Engineer: The target is a bacterial phage tail assembly protein: MEKEKNLTQAAEAEAAAVEARKKQEMEDNPFLVFFKKPHTFEGVSYESVDLSGLEDLHAADMIAVNKTIERGGTVNVLPEMSLEYACLISARATGKPVEFFNALPPKEALKVKNRVTNFLYGED

The starting minibinder is: SKPMTLKEMRDEHAEKVVKFDAAFAAYLAFLAEMKPILGKDPSNEDWENYNRRNKAHKKKIFKLNNRVEMLALDIKEALQ

Analyst: Every structure and effect here comes from a model's prediction of the interface, not from measurement.

Engineer: Should K58->F go into affinity maturation?

Analyst: No, it is predicted to undermine binding. In binder helix 2, K58 lies against target L78 and Y121 and forms a salt bridge with E80. Phenylalanine cannot pair charges, which may explain the loss, but the variant has no reliable pose.

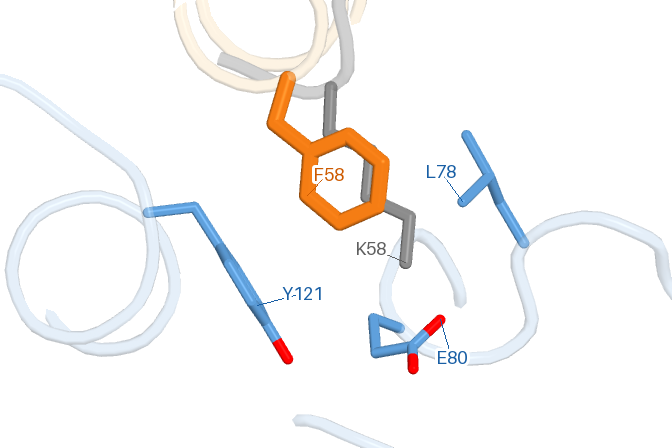
K58->F near target L78, E80 and Y121, with the old side chain gray, the new one orange and target residues blue. Here and below, any dashes link polar atoms that lie close in one sampled model; only those that persist from model to model count as bonds in the text.

Engineer: Does M70->Q improve complementarity?

Analyst: No, predicted binding worsens sharply. Binder M70 rests against target K107 and L110. Polar glutamine probably suits that greasy contact poorly, though its placement is uncertain.

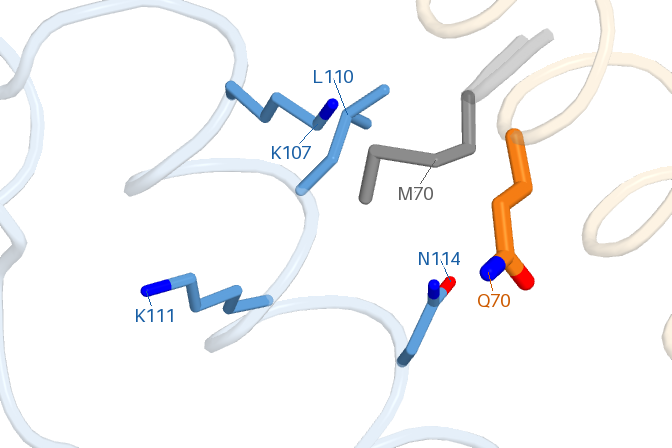
M70->Q near target K107, L110, K111 and N114.

Engineer: Does it bind better with K58->V, F62->Y and N65->F?

Analyst: No, it is predicted to bind worse. The tyrosine adds a hydrogen bond to target E80, and the phenylalanine keeps contact with M81. Valine reaches target Y121 but loses L78 and the E80 salt bridge, a plausible cost that this combination cannot isolate.

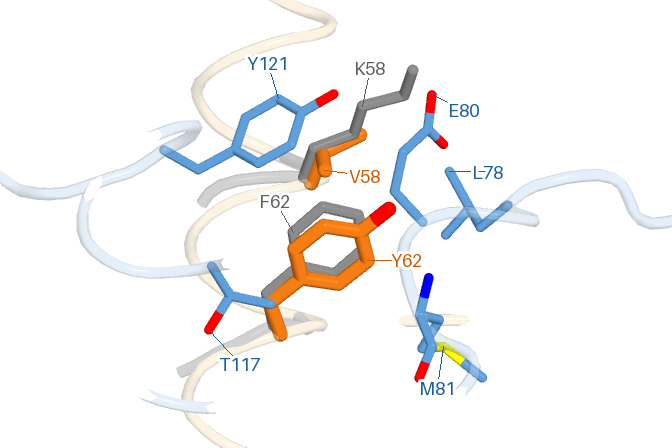
F62->Y and K58->V near target L78, E80, M81 and Y121.

Engineer: Is binding diminished with N66->H?

Analyst: No, predicted binding is enhanced, and this becomes the current lead. Histidine trades hydrogen bonds to target N114 and T117 for packing against L110 as well as N114. Binder K58 gains a hydrogen bond to target Y121, and binder F62 reaches target T117, so the benefit may depend on these neighbours.

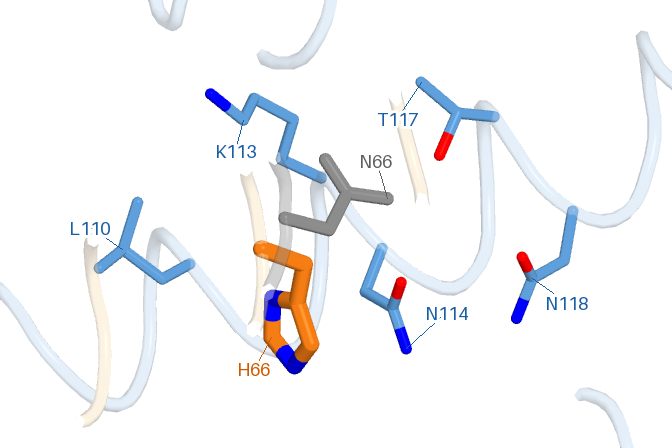
N66->H near target L110, N114 and T117.

Engineer: Is it a worse binder than the current lead after K55->F, H66->F and E69->L?

Analyst: Yes, it is expected to bind worse. All three keep their packing partners, but leucine cannot make the salt bridge to target K113. That loss may matter, even though binder N65 gains a hydrogen bond to the same lysine.

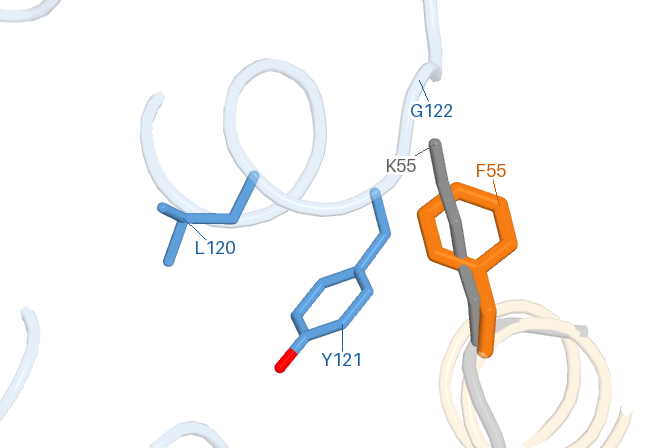
K55->F near target L120, Y121 and G122.

Engineer: How do K58->M, N65->S and H66->F affect recognition?

Analyst: Predicted recognition suffers. Methionine preserves packing with target L78 and Y121 but loses the lysine's salt bridge and hydrogen bond. The small serine only grazes target M81, while phenylalanine keeps histidine's partners. The blame cannot be divided.

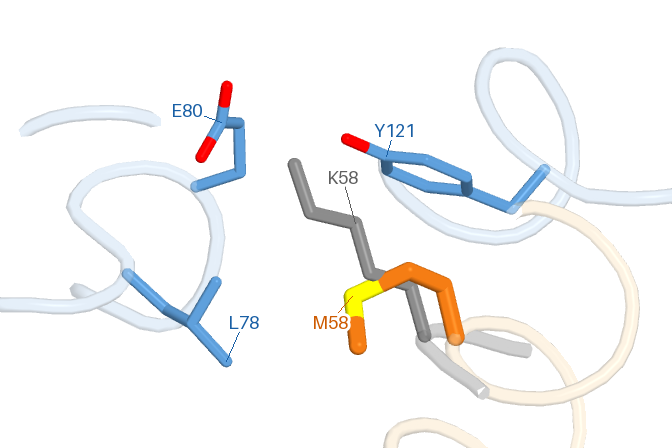
K58->M near target L78, E80 and Y121.

Engineer: Should L31->F, K58->I and E77->W go forward?

Analyst: No, they are predicted to undermine binding severely. Isoleucine loses the salt bridge to target E80, and tryptophan the one to target K107. Neither new aromatic finds a lasting contact, so the added bulk apparently offers nothing in return.

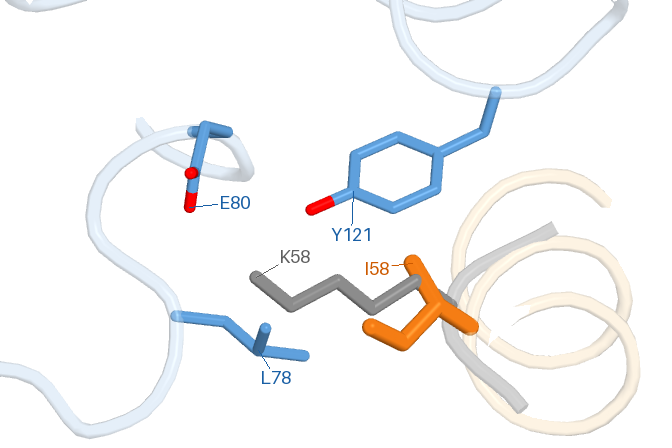
K58->I near target L78, E80 and Y121.

Engineer: Do F62->I, E69->W and E77->R improve the fit?

Analyst: No, computed binding worsens greatly, and the model cannot place the binder reliably. The original glutamates pair with target K113 and K107. Removing both and putting a positive arginine near K107 probably spoils the charge match, though isoleucine may contribute.

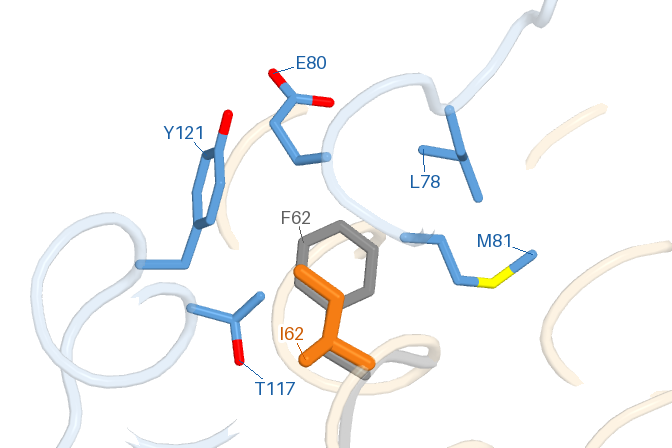
F62->I, laid onto the earlier design's pose, near target L78, M81 and Y121.

Engineer: Does it bind better with F62->L alone?

Analyst: No, predicted binding is about the same, so the current lead stays. Leucine touches the same target residues, L78, E80, M81, T117 and Y121, suggesting that this largely hydrophobic patch does not require an aromatic ring.

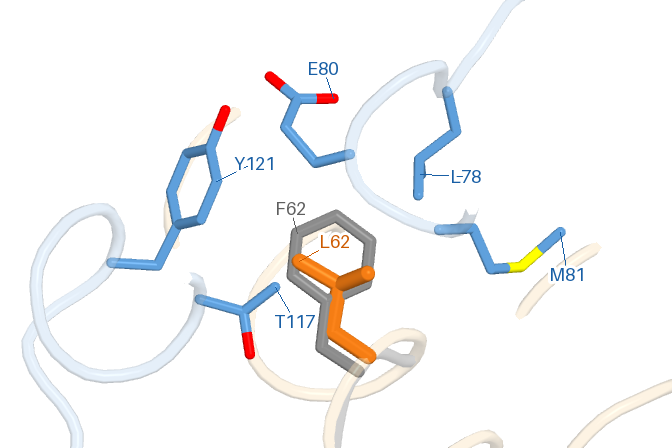
F62->L near target L78, E80, M81, T117 and Y121.

Engineer: Is binding diminished with F62->Q?

Analyst: Yes, it is predicted to weaken. Glutamine hydrogen-bonds to target N114, T117 and N118 but leaves L78 and E80, and binder K58 loses its hydrogen bond to target Y121. The new polar bonds apparently cannot repay the lost hydrophobic packing.

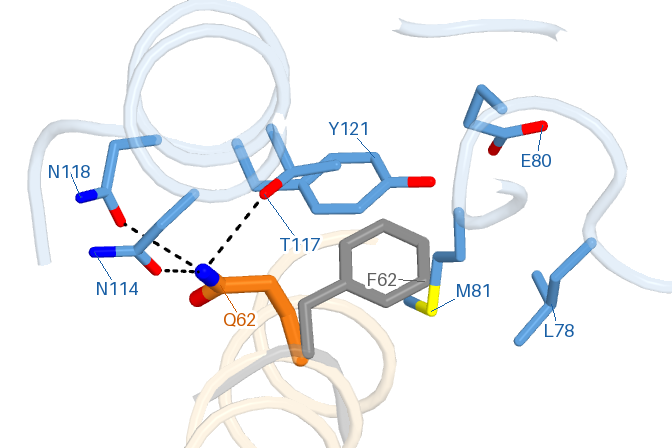
F62->Q near target L78, M81, N114, T117 and N118.

Engineer: Is it a worse binder after K59->V, E69->G and D74->E?

Analyst: Yes, far worse in the prediction. Valine touches target E123, and the new glutamate keeps the salt bridge to target K107. Glycine gives up the bridge to target K113 and most contact with L110. It also tends to destabilise helices, making it the likeliest suspect.

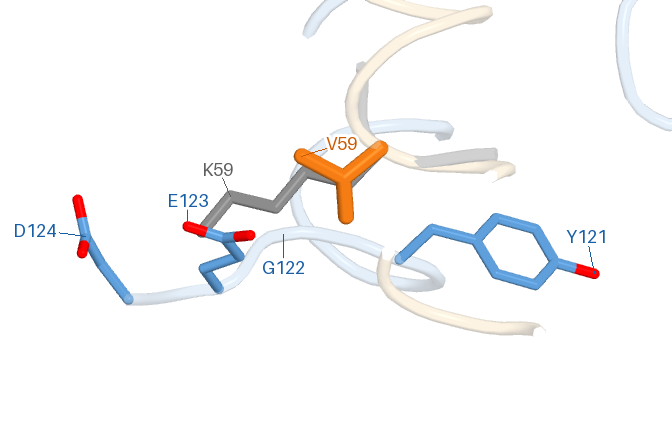
K59->V near target Y121, G122 and E123.

Engineer: What do K55->H, F62->L and N65->E do to recognition?

Analyst: Modelled recognition suffers. Histidine stays on target Y121, while leucine lacks the contact with target L78. Salt bridges appear from binder E65 to target K113 and from binder K59 to target E123, so the contacts do not readily explain the decline.

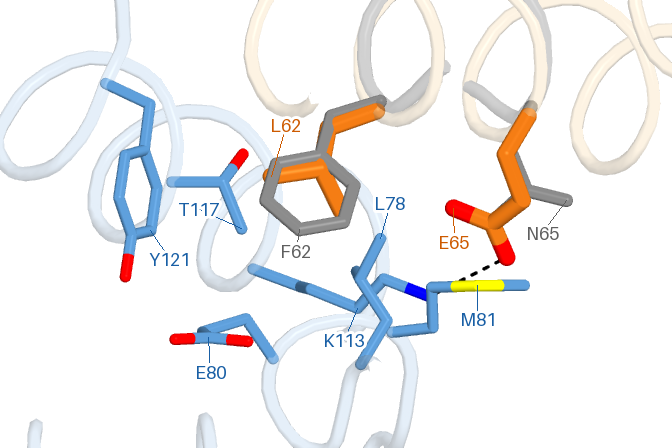
F62->L and N65->E near target L78, M81 and K113.

Engineer: Should I61->V, F62->L and H66->N go into affinity maturation?

Analyst: Yes, together they are predicted to boost binding, and this becomes the current lead. Valine retains target L78, and leucine covers L78, E80, M81 and Y121. The restored asparagine hydrogen-bonds to target K113, N114 and T117, while binder K63 gains bonds to target N118 and the G122 backbone. Smaller hydrophobic residues may let this network form, but no single change earns the credit.

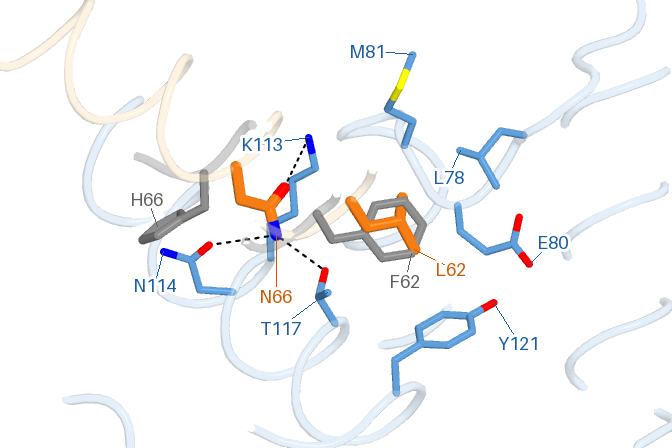
F62->L and H66->N near target M81, K113, N114 and T117.

Engineer: Does K55->F alone improve complementarity?

Analyst: Yes, predicted binding improves, and the change joins the current lead. Both side chains touch target Y121, but an aromatic ring probably offers tyrosine a better surface. Binder K59 also gains a hydrogen bond to that tyrosine's backbone. The earlier variant containing this change may suffer from its other changes or its different background.

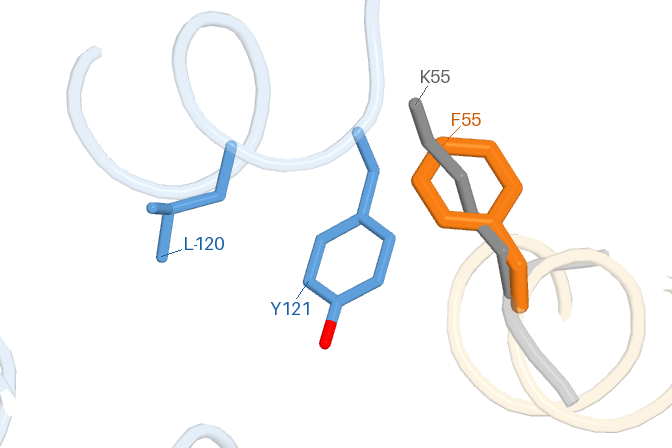
K55->F near target L120 and Y121.

Engineer: Does this design bind better with N66->H?

Analyst: No, here it is predicted to bind worse. Histidine rests against target N114 but loses the hydrogen bonds to K113, N114 and T117, and binder K59 and K63 lose theirs too. The same change helps the starting design, where it seems to have less of a network to disrupt.

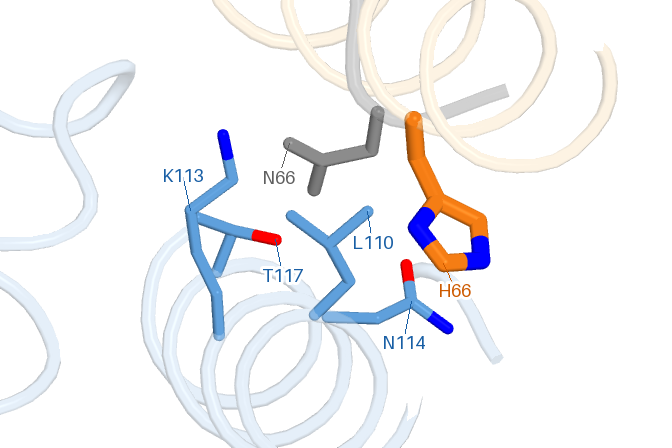
N66->H near target K113, N114 and T117.

Engineer: Is binding diminished with N66->H, E69->N and M70->E?

Analyst: Yes, predicted binding falls steeply. The same hydrogen bonds disappear, along with the salt bridge to target K113. Glutamate at binder position 70 scarcely reaches target L110 and makes no bridge to K107, so its charge seems a poor exchange for methionine's packing.

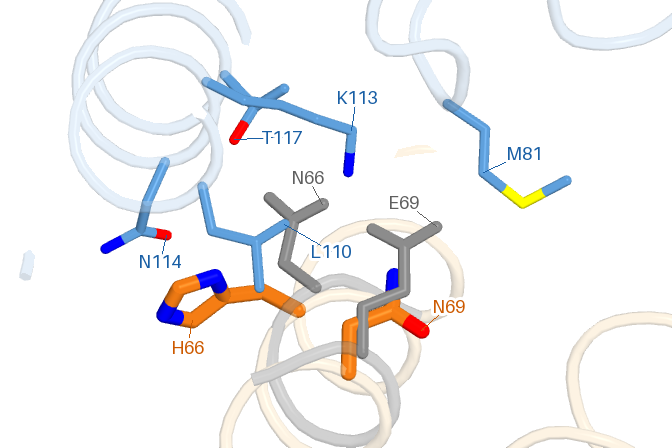
N66->H and E69->N near target L110, K113 and N114.

Engineer: Is it a worse binder after K59->R?

Analyst: No, it is expected to bind about the same, and the current lead keeps lysine. Arginine preserves the bond to the target Y121 backbone and adds a salt bridge to D124. That residue ends the target chain, where mobility may make a bridge worth little.

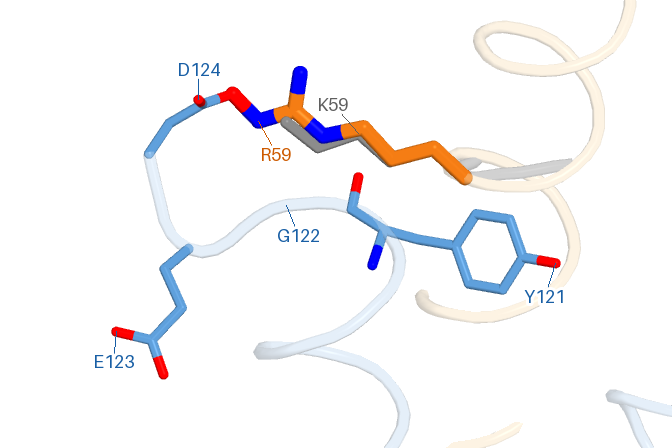
K59->R near target Y121 and D124.

Engineer: How does recognition respond to F55->K, L62->F and M70->E?

Analyst: It suffers badly in the prediction. Lysine loses steady contact with target Y121, and glutamate only brushes L110 and N114. Phenylalanine keeps leucine's partners and adds target T117, but binder K59 and K63 lose their hydrogen bonds. Several losses probably add up.

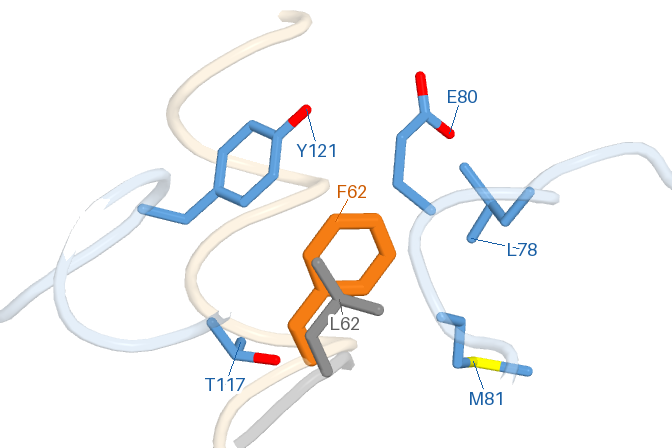
L62->F near target L78, M81, T117 and Y121.

Engineer: Should F24->V go forward?

Analyst: No, it is predicted to undermine binding. In binder helix 1, F24 only skims target V77, and valine makes no lasting contact. So small a contact hardly explains the result; the ring may instead support the binder's own fold.

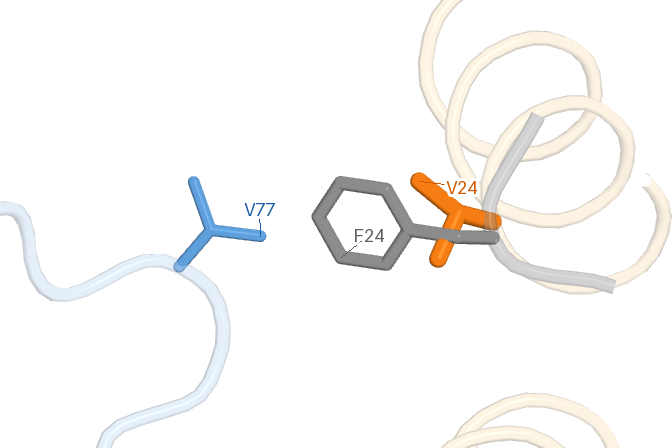
F24->V near target V77.

Engineer: Which design ranks best overall?

Analyst: The one carrying K55->F, I61->V and F62->L, with N66 as at the start. It has a confidently modelled interface and is predicted to bind far better than the starting design: SKPMTLKEMRDEHAEKVVKFDAAFAAYLAFLAEMKPILGKDPSNEDWENYNRRNFAHKKKVLKLNNRVEMLALDIKEALQ

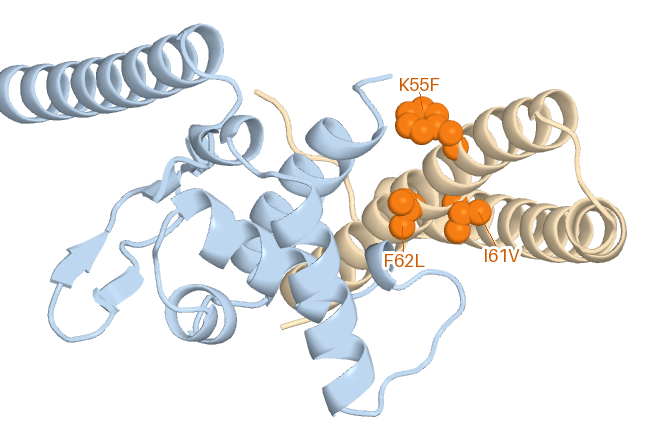
The final complex, with the target pale blue, the binder pale orange and side chains that differ from the start as orange spheres.

Engineer: What does this target want from a binder?

Analyst: The predictions favor a helix that combines hydrophobic packing with well-placed polar groups. Around target L78, M81 and Y121, that means an aromatic at binder position 55 and hydrophobic residues at 61 and 62, with valine and leucine in the best combination. Binder K58 both packs there and pairs with target E80. Alongside those smaller residues, asparagine is favored at 66, bonding to target K113, N114 and T117. Binder K63 and lysine or arginine at 59 bond to the backbone near the target's end.

Further along, binder M70 and L73 cover target K107 and L110, while acidic binder residues 69, 74 and 77 meet the target's lysines, though only M70 in this group is varied alone. The predictions disfavor glutamine at 62 or 70, a hydrophobic replacement for K58, valine at 24, and combinations that put glutamate at 70 or remove the acids at 69 and 77. An extra hydrogen bond or salt bridge does not by itself promise better predicted binding.